User: A tyrosine between two prolines marks this site on an ImmA/IrrE family metallo-endopeptidase from Corynebacterium. How does the nanobody meet it?

Target: MNLTHHDGGRKGYWHPASRTISTRRGLTIAEYKSTLTHEIAHAFHGDHYCHGHYKQRQERRADKWAANLLLSPRDVEEALIFNPYPAVAAYDLEVTQHLLETWLRTNHEKITTQPH

Starting nanobody: QVQLVESGGGLVQAGGSLRLSCAASGRTFSDYSYGWFRQAPGKEREFVAAIRSSGGRPYYADSVKGRFTISRDNAKNTVYLQMNSLKPEDTAVYYCAATSRDYGVLYDFLYDYWGQGTQVTVSS

The predicted pose of the binder on its target:
């Protein structure tokens, strides 16, 4: 698997034929970690070019995979208790707000009510 | 489980005030965090204000800071939203919601119990 960088366009690309991930230059730390991990999800799942409904499913799977790799229930709970505003919590967690929200929609039950 | 009933909505002129009430039924009123959300026609539901079960300072959307105040009365099992200096942009159905969580209180999908909503209409 090859890693490279590009200017302009989307934040990241996965090129199945060459097995290459490309990330845009100038990303913030949160953007880079989230984007790189998302593209690694495509590489891990062997995703190929597709469109429409199938592309949407690949993208959702990649987001969920990346969110689960980068975020833990304890860290998310602590960040949102410290500051409930989404942009601040995402910044502190070093992920994009989009990825944090993906995690919450799919995993909020893992931040259990048990400890109360 | 918790049941929530909002009241106090209505028609008011710009610059006016309304007080919304959210009556909660249940023996564990103080164990919950409460939030107010609103939804205008054709728009997504948005956060307005929240008060955590652990106490502390309430949280507000930027669009309502300084004009709206959330409070709770444990003796009456009621949450209030005092809305001052109302604007036409505040026109919406207002919902009261409750969650046992003390984190993420700004996210509507983390709230477990919802009222039916009360209409607030602000005329110019």
């Amino acid at each position: 698997m090859n890693l490279t960088h590009h200017d302009g366009g989307r934040k990241g690309y996965w090129h199945p034929a060459s097995r290459t991930i490309s990330t845009r230059r100038g990303l913030t730390i949160a953007e880079y970690k989230s984007t790189l991990t998302h593209e690694i999800a495509h590489a891990f799942h062997g995703d190929h070019y597709c469109h429409g409904h199938y592309k949407q499913r690949q993208e959702r799977r990649a987001d969920k995979w990346a969110a689960n790799l980068l975020l833990s229930p304890r860290d998310v709970e602590e960040a949102l208790i410290f500051n409930p505003y989404p942009a601040v919590a995402a910044y502190d967690l070093e992920v994009t707000q989009h990825l944090l929200e993906t995690w919450l929609r799919t995993n909020h039950e893992k931040i259990t009510t048990q400890p109360h | 489980q918790v049941q929530l009933v909002e009241s106090g909505g209505g028609l008011v002129q710009a610059g006016g005030s309304l007080r919304l009430s959210c009556a909660a039924s249940g023996r564990t009123f103080s164990d919950y965090s409460y939030g107010w959300f609103r939804q205008a026609p054709g728009k997504e539901r948005e956060f307005v204000a929240a008060i955590r079960s652990s106490g502390g300072r309430p949280y507000y959307a930027d669009s309502v800071k300084g004009r709206f105040t959330i409070s709770r009365d444990n003796a009456k099992n009621t949450v209030y939203l005092q809305m001052n200096s109302l604007k036409p942009e505040d026109t919406a159905v207002y919902y009261c919601a409750a969650t046992s969580r003390d984190y993420g209180v700004l996210y509507d999908f983390l709230y477990d119990y919802w009222g039916q909503g009360t209409q607030v209409t602000v005329s110019s």

Expert: The structures and binding effects here are model predictions, not experimental findings. Numbering runs sequentially along each chain.

That motif is target P84, Y85 and P86, where a loop meets a helix. The binder reaches it with Y59 in CDR2 and L106 and Y107 in CDR3. Binder R52, Y103, F109 and L110 contact the neighbouring helices.

User: What about R to K at position 101 and L to N at position 106?

Expert: In CDR3, R101 grazes target H108, and L106 rests on target P84 and Y85. Predicted affinity holds about level, so the start remains the running best. The binder shifts: N106 keeps target Y85, and R52 loses its hydrogen bonds. New ones to target P84 and Q97 may compensate.

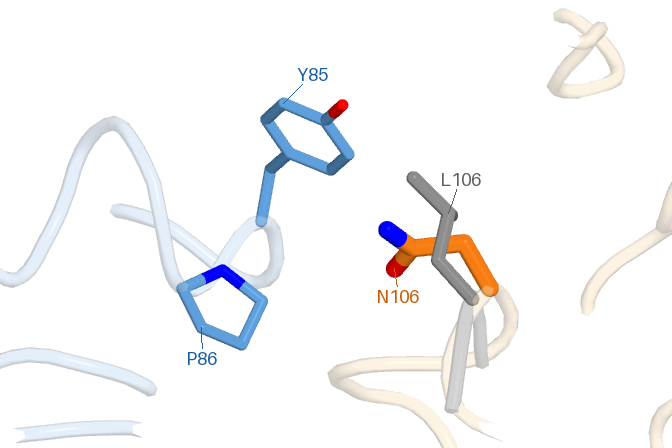
L to N at position 106 near target Y85 and P86, overlaid in the new pose, with the old side chain gray, the new orange and the target blue. Here and below, any dashes link polar atoms that lie close in one sampled model; only those that persist from model to model count as bonds in the text.

User: And S to L at position 100 with F to W at position 109?

Expert: In CDR3, S100 brushes target T113, while F109 lies against target L104 and R105. Computed binding goes down. The mutant cannot be placed reliably, and either larger side chain could be crowding the interface.

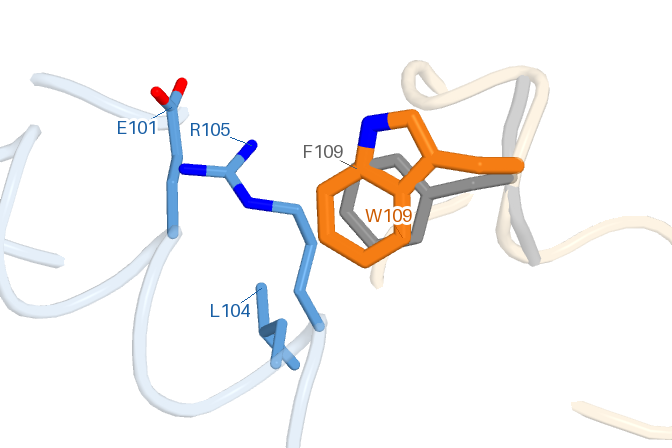
F to W at position 109, beside target E101, L104 and R105.

User: What does Y to G at position 59 do?

Expert: Binder Y59 covers target P84 and Y85. Removing its ring is predicted to be deleterious, and the pose becomes uncertain. Aromatic rings stack well on proline, so lost packing is a likely cause.

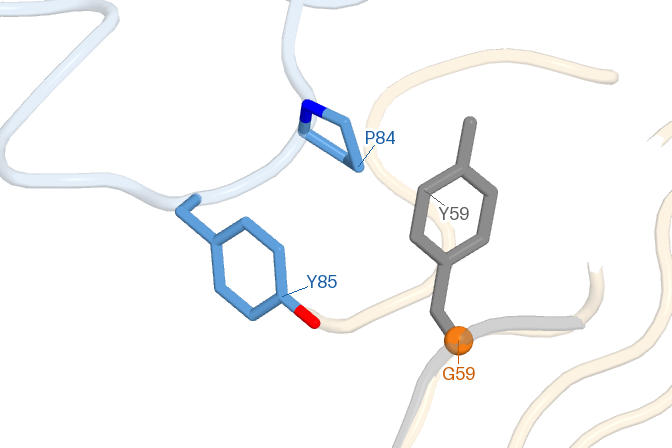
Y to G at position 59, overlaid on the earlier pose by target P84 and Y85.

User: How about L to R at position 106, Y to I at position 107 and F to S at position 109?

Expert: Binder L106 contacts target P84 and Y85, Y107 spans target P86, E101 and L104, and F109 meets target L104 and R105. Predicted affinity falls sharply, with no dependable pose. Replacing hydrophobic packing with charged and polar groups probably contributes.

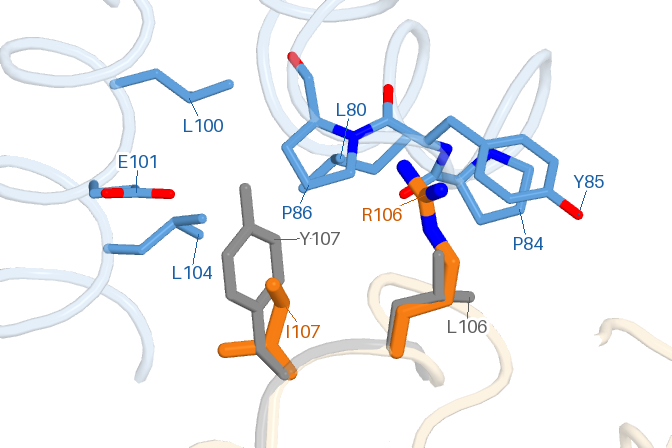
L to R at position 106 and Y to I at position 107, on the earlier pose near target Y85, P86 and L104.

User: Take S to D at position 100, L to S at position 106 and F to E at position 109.

Expert: The old residues reach target T113, the P84 loop and the L104 helix, respectively. This mutant is predicted to bind far more weakly. Its placement is unresolved, but lost nonpolar surface and the cost of burying carboxylates could both matter.

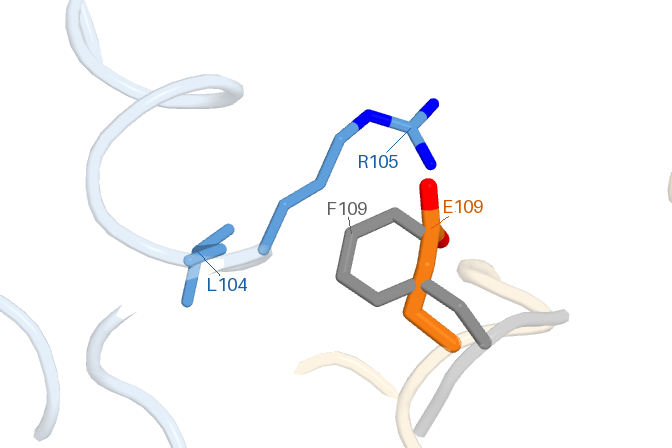
F to E at position 109, on the earlier pose by target L104 and R105.

User: What of V to L at position 105, L to A at position 106 and Y to P at position 107?

Expert: Binder V105 has no lasting contact, whereas L106 and Y107 cover the target's proline motif. Computed binding goes down steeply, and no clear pose emerges. Alanine offers less surface, and proline may distort CDR3.

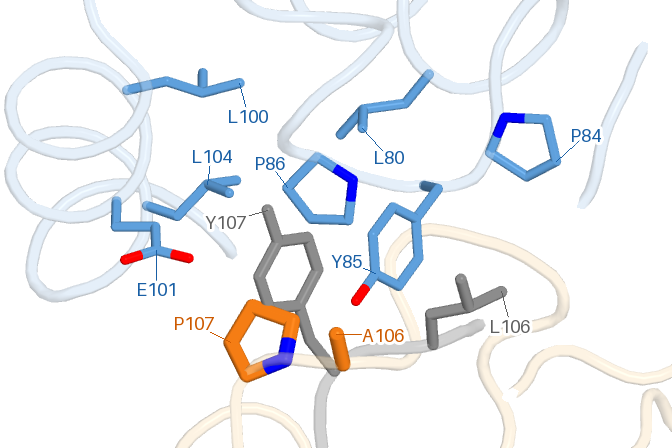
Y to P at position 107 and L to A at position 106, near target P84, Y85 and P86.

User: And D to S at position 31, R to A at position 52 and D to S at position 102?

Expert: D31 in CDR1 has no steady partner, R52 hydrogen-bonds to the backbone of target L80 and I81, and D102 in CDR3 skims target I81. Predicted affinity falls, leaving the pose in doubt. Losing the arginine's bonds may matter, but that change is not isolated.

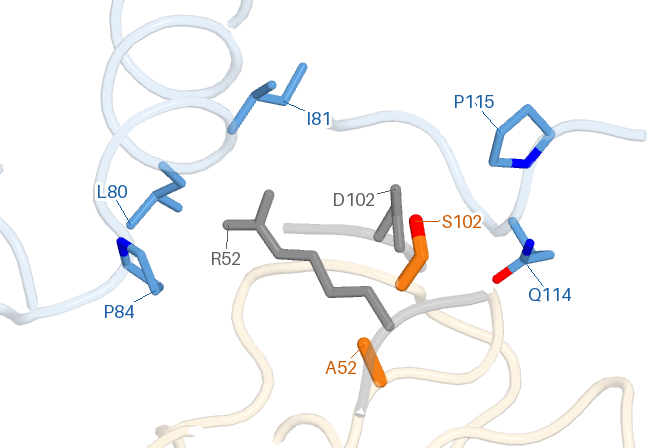
R to A at position 52 and D to S at position 102, near target L80 and I81.

User: What about Y to W at position 103?

Expert: Y103 in CDR3 sits among target E77, L80, I81 and I111. Predicted affinity rises, making this the running best. Tryptophan gives up target I81 but adds L104 and H108, so its broader ring may bridge the helices better.

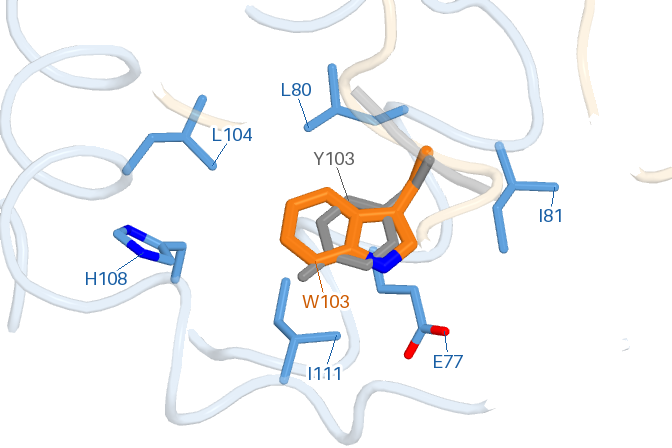
Y to W at position 103, among target L80, L104, H108 and I111.

User: Consider S to R at position 54, Y to D at position 59 and L to Y at position 106.

Expert: S54 in CDR2 lacks a stable contact, while Y59 and L106 share target P84 and Y85. The combination is predicted to be deleterious. In a shifted pose, R54 reaches target P115 and H116, D59 hydrogen-bonds to target Y85, and Y106 meets target P86. These gains apparently fail to repay the old packing and binder R52's lost bonds.

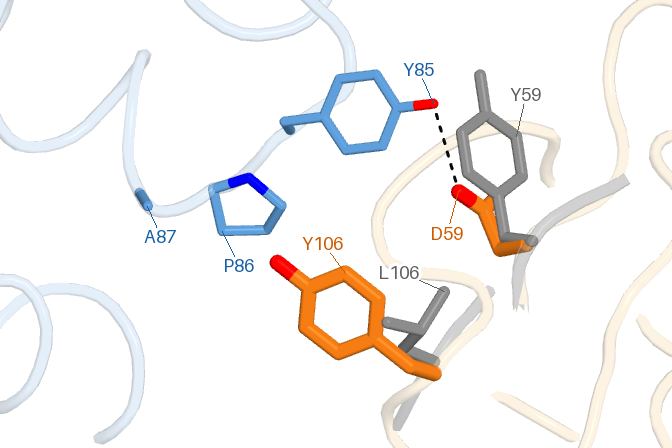
L to Y at position 106 and Y to D at position 59, overlaid in the new pose by target Y85 and P86.

User: And S to Q at position 100?

Expert: Binder S100 has no consistent partner here. The change is predicted to be neutral and is not kept. Glutamine only grazes target T113, probably too lightly to matter.

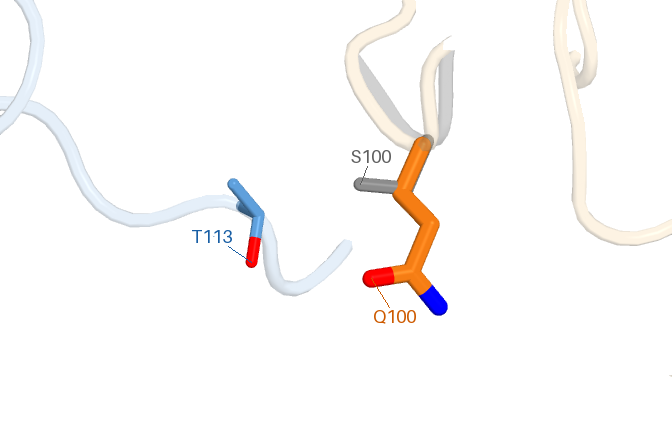
S to Q at position 100, beside target T113.

User: How about D to T at position 102 with Y to L at position 107?

Expert: Binder D102 makes no steady contact, and Y107 lies across target P86, E101 and L104. Computed binding goes up, and both changes join the running best. T102 brushes target I81, and L107 retains target P86 and E101. Shedding a charge or fitting a smaller side chain might help, but the contacts do not say which.

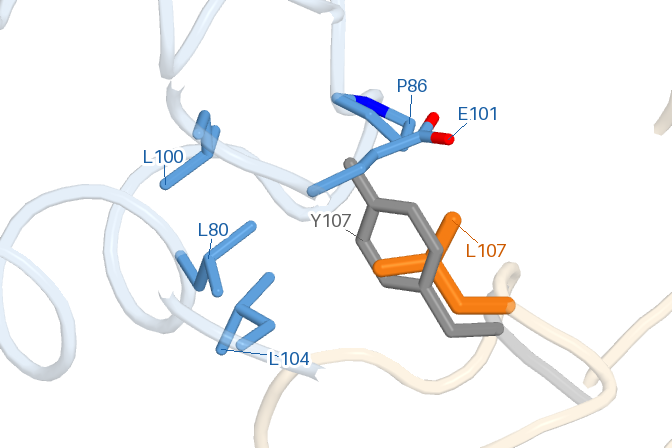
Y to L at position 107, near target P86, E101 and L104.

User: What does W to Y at position 103 do now?

Expert: Binder W103 contacts target E77, L80, H108 and I111. Predicted affinity falls a long way, and the mutant has no trustworthy pose. This background seems to depend on the larger ring.

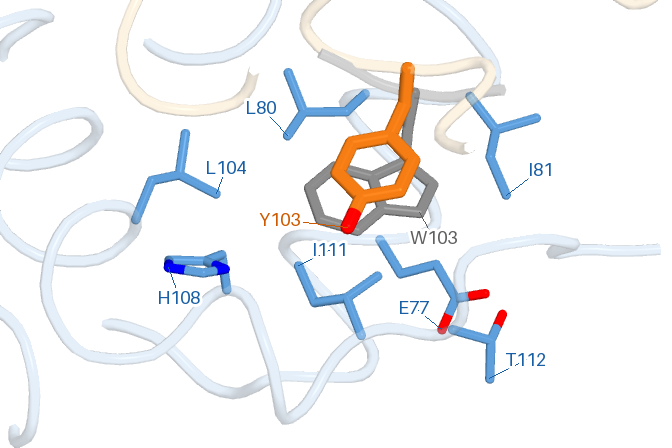
W to Y at position 103, near target E77, L80, H108 and I111.

User: And S to Q at position 100 together with W to Y at position 103?

Expert: Binder S100 is unengaged, and W103 bridges the target helices. Computed binding again goes far down. Y103 reaches toward target P115 and hydrogen-bonds to the T112 backbone, while Q100 and R101 also gain bonds. Binder R52 and Y60 lose theirs to target I81 and Y85, which may outweigh the gains.

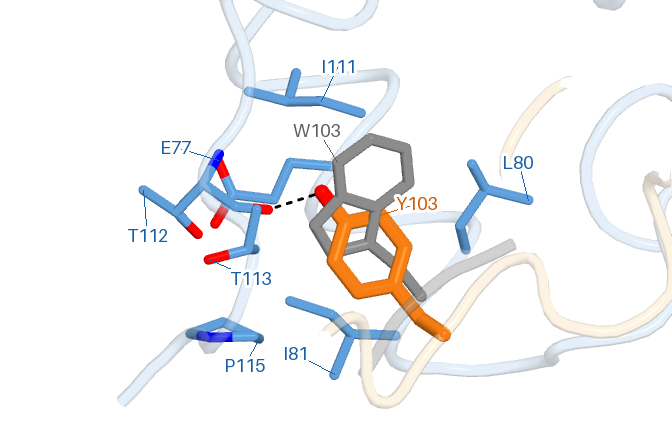
W to Y at position 103, near target I81, T112 and P115.

User: What of W to K at position 103 and L to G at position 107?

Expert: Binder W103 rests by target L80 and I111, and L107 against target P86 and E101. The pair is predicted to be strongly deleterious. The binder docks differently, with K103 at target L70 and L93, plausibly because two hydrophobic anchors are gone.

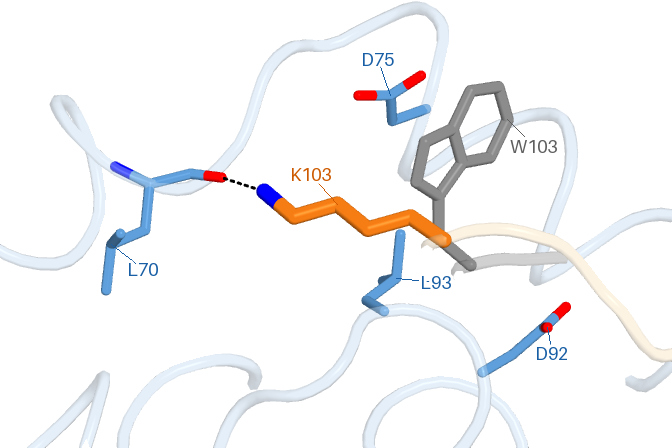
W to K at position 103, overlaid in the new pose by target L70 and L93.

User: Take R to K at position 52, W to Y at position 103 and F to I at position 109.

Expert: Binder R52 bonds to the backbone of target L80 and I81, W103 bridges the helices, and F109 covers target E101, L104 and R105. This mutant is predicted to bind more tightly and becomes the running best.

The pose shifts, K52 disengages, and I109 keeps the phenylalanine's partners. Binder Y103 hydrogen-bonds to the backbone of target T112, and R101 to that of target H108 and T112. Tyrosine makes similar contacts in the Q100 and Y103 mutant, so they cannot alone explain the gain. Perhaps K52 or I109 lets this arrangement settle.

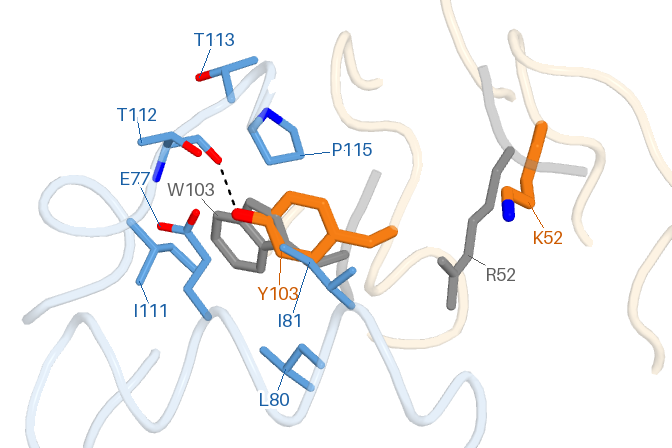
W to Y at position 103 and R to K at position 52, with target L80, I81, T112 and P115.

User: How about S to Q at position 100, I to D at position 109 and L to Y at position 110?

Expert: Binder S100 bonds through its backbone to target Q114, I109 lies on the target's L104 helix, and L110 lightly contacts target L80, L104, H108 and I111. Predicted affinity falls steeply, without a credible pose. Aspartate near target E101 may be repelled, and tyrosine may not fit.

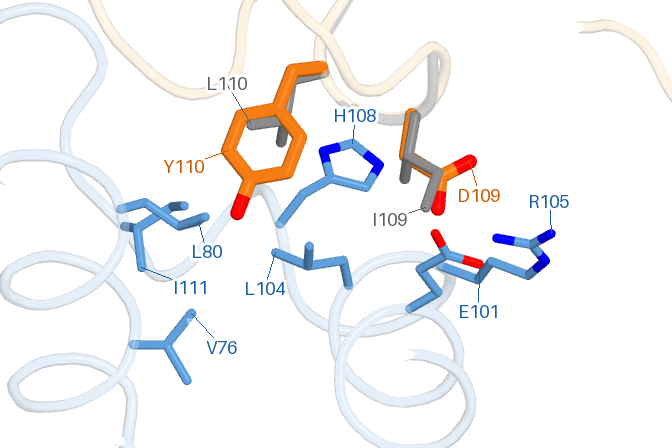
I to D at position 109 and L to Y at position 110, on the earlier pose near target E101, L104 and H108.

User: And Y to F at position 103?

Expert: Binder Y103 nestles among target L80, I81, I111 and P115 and bonds to T112. Computed binding goes down. Phenylalanine keeps much of the packing but loses target P115 and the hydrogen bond, suggesting that the hydroxyl matters.

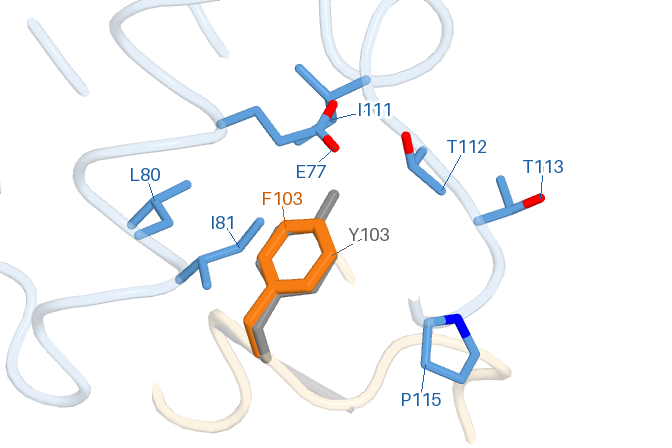
Y to F at position 103, near target L80, I111 and T112.

User: What about Y to L at position 59, S to Y at position 100 and I to L at position 109?

Expert: Binder Y59 touches target P84, S100 bonds to target Q114, and I109 meets target E101, L104 and R105. The mutant is predicted to bind much more weakly. L109 keeps those partners, but L59 disengages and Y100 loses the backbone bond, making these two the likelier causes.

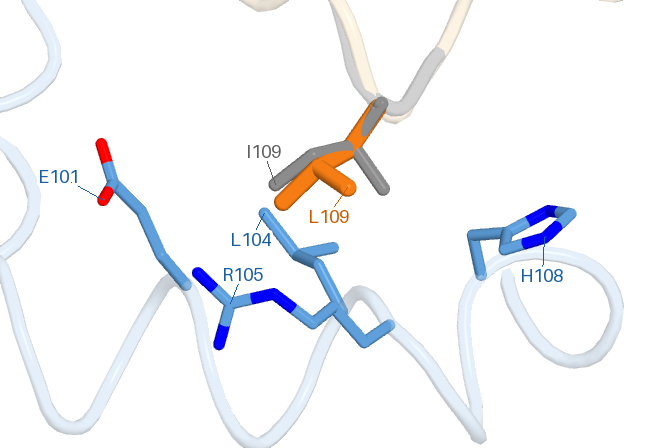
I to L at position 109, beside target E101, L104 and R105.

User: And Y to Q at position 103?

Expert: Binder Y103 combines packing around target L80 and I111 with its bond to T112. The change is predicted to be severely deleterious, and the pose is undetermined. Glutamine can hydrogen-bond but presumably cannot replace the ring's surface.

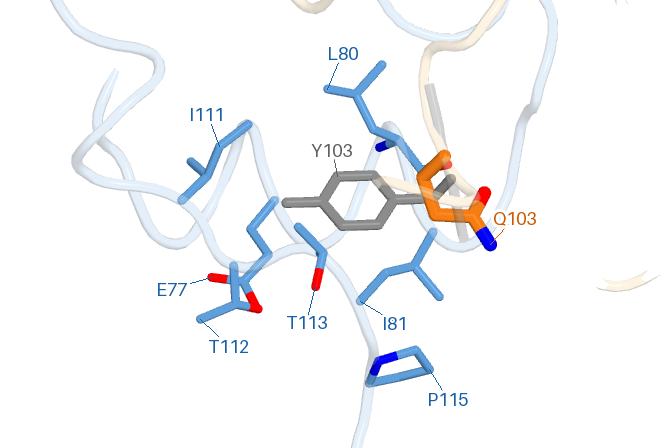
Y to Q at position 103, near target L80, I111 and T112.

User: Which design comes out best?

Expert: It carries R to K at position 52, D to T at position 102, Y to L at position 107 and F to I at position 109. It is predicted to bind far more tightly than the start, with moderate confidence in the interface.

Final nanobody: QVQLVESGGGLVQAGGSLRLSCAASGRTFSDYSYGWFRQAPGKEREFVAAIKSSGGRPYYADSVKGRFTISRDNAKNTVYLQMNSLKPEDTAVYYCAATSRTYGVLLDILYDYWGQGTQVTVSS

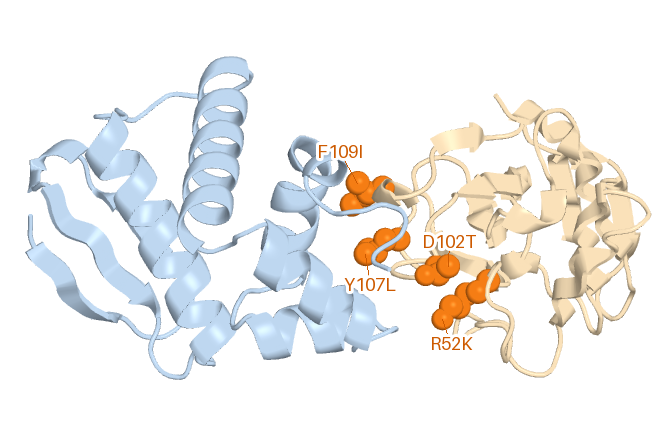
The final complex, with the target pale blue, the binder pale orange and side chains that differ from the start as orange spheres.

User: So what does this target want from a binder?

Expert: The predictions favor an aromatic ring at binder position 103, against target L80 and I111. Tryptophan leads alongside binder R52 and F109, while in the final background tyrosine beats phenylalanine and glutamine.

They also favor tyrosine at binder position 59 on target P84, leucines at 106 and 107 around target P86, and a hydrophobic residue such as isoleucine at 109 against target L104 and R105. Binder S100 and R101 add hydrogen bonds along the target stretch from H108 to Q114.

They disfavor removing the rings at 59 or 103, or putting charged or very small residues across 106, 107 and 109, although the evidence for those three positions comes from combined changes.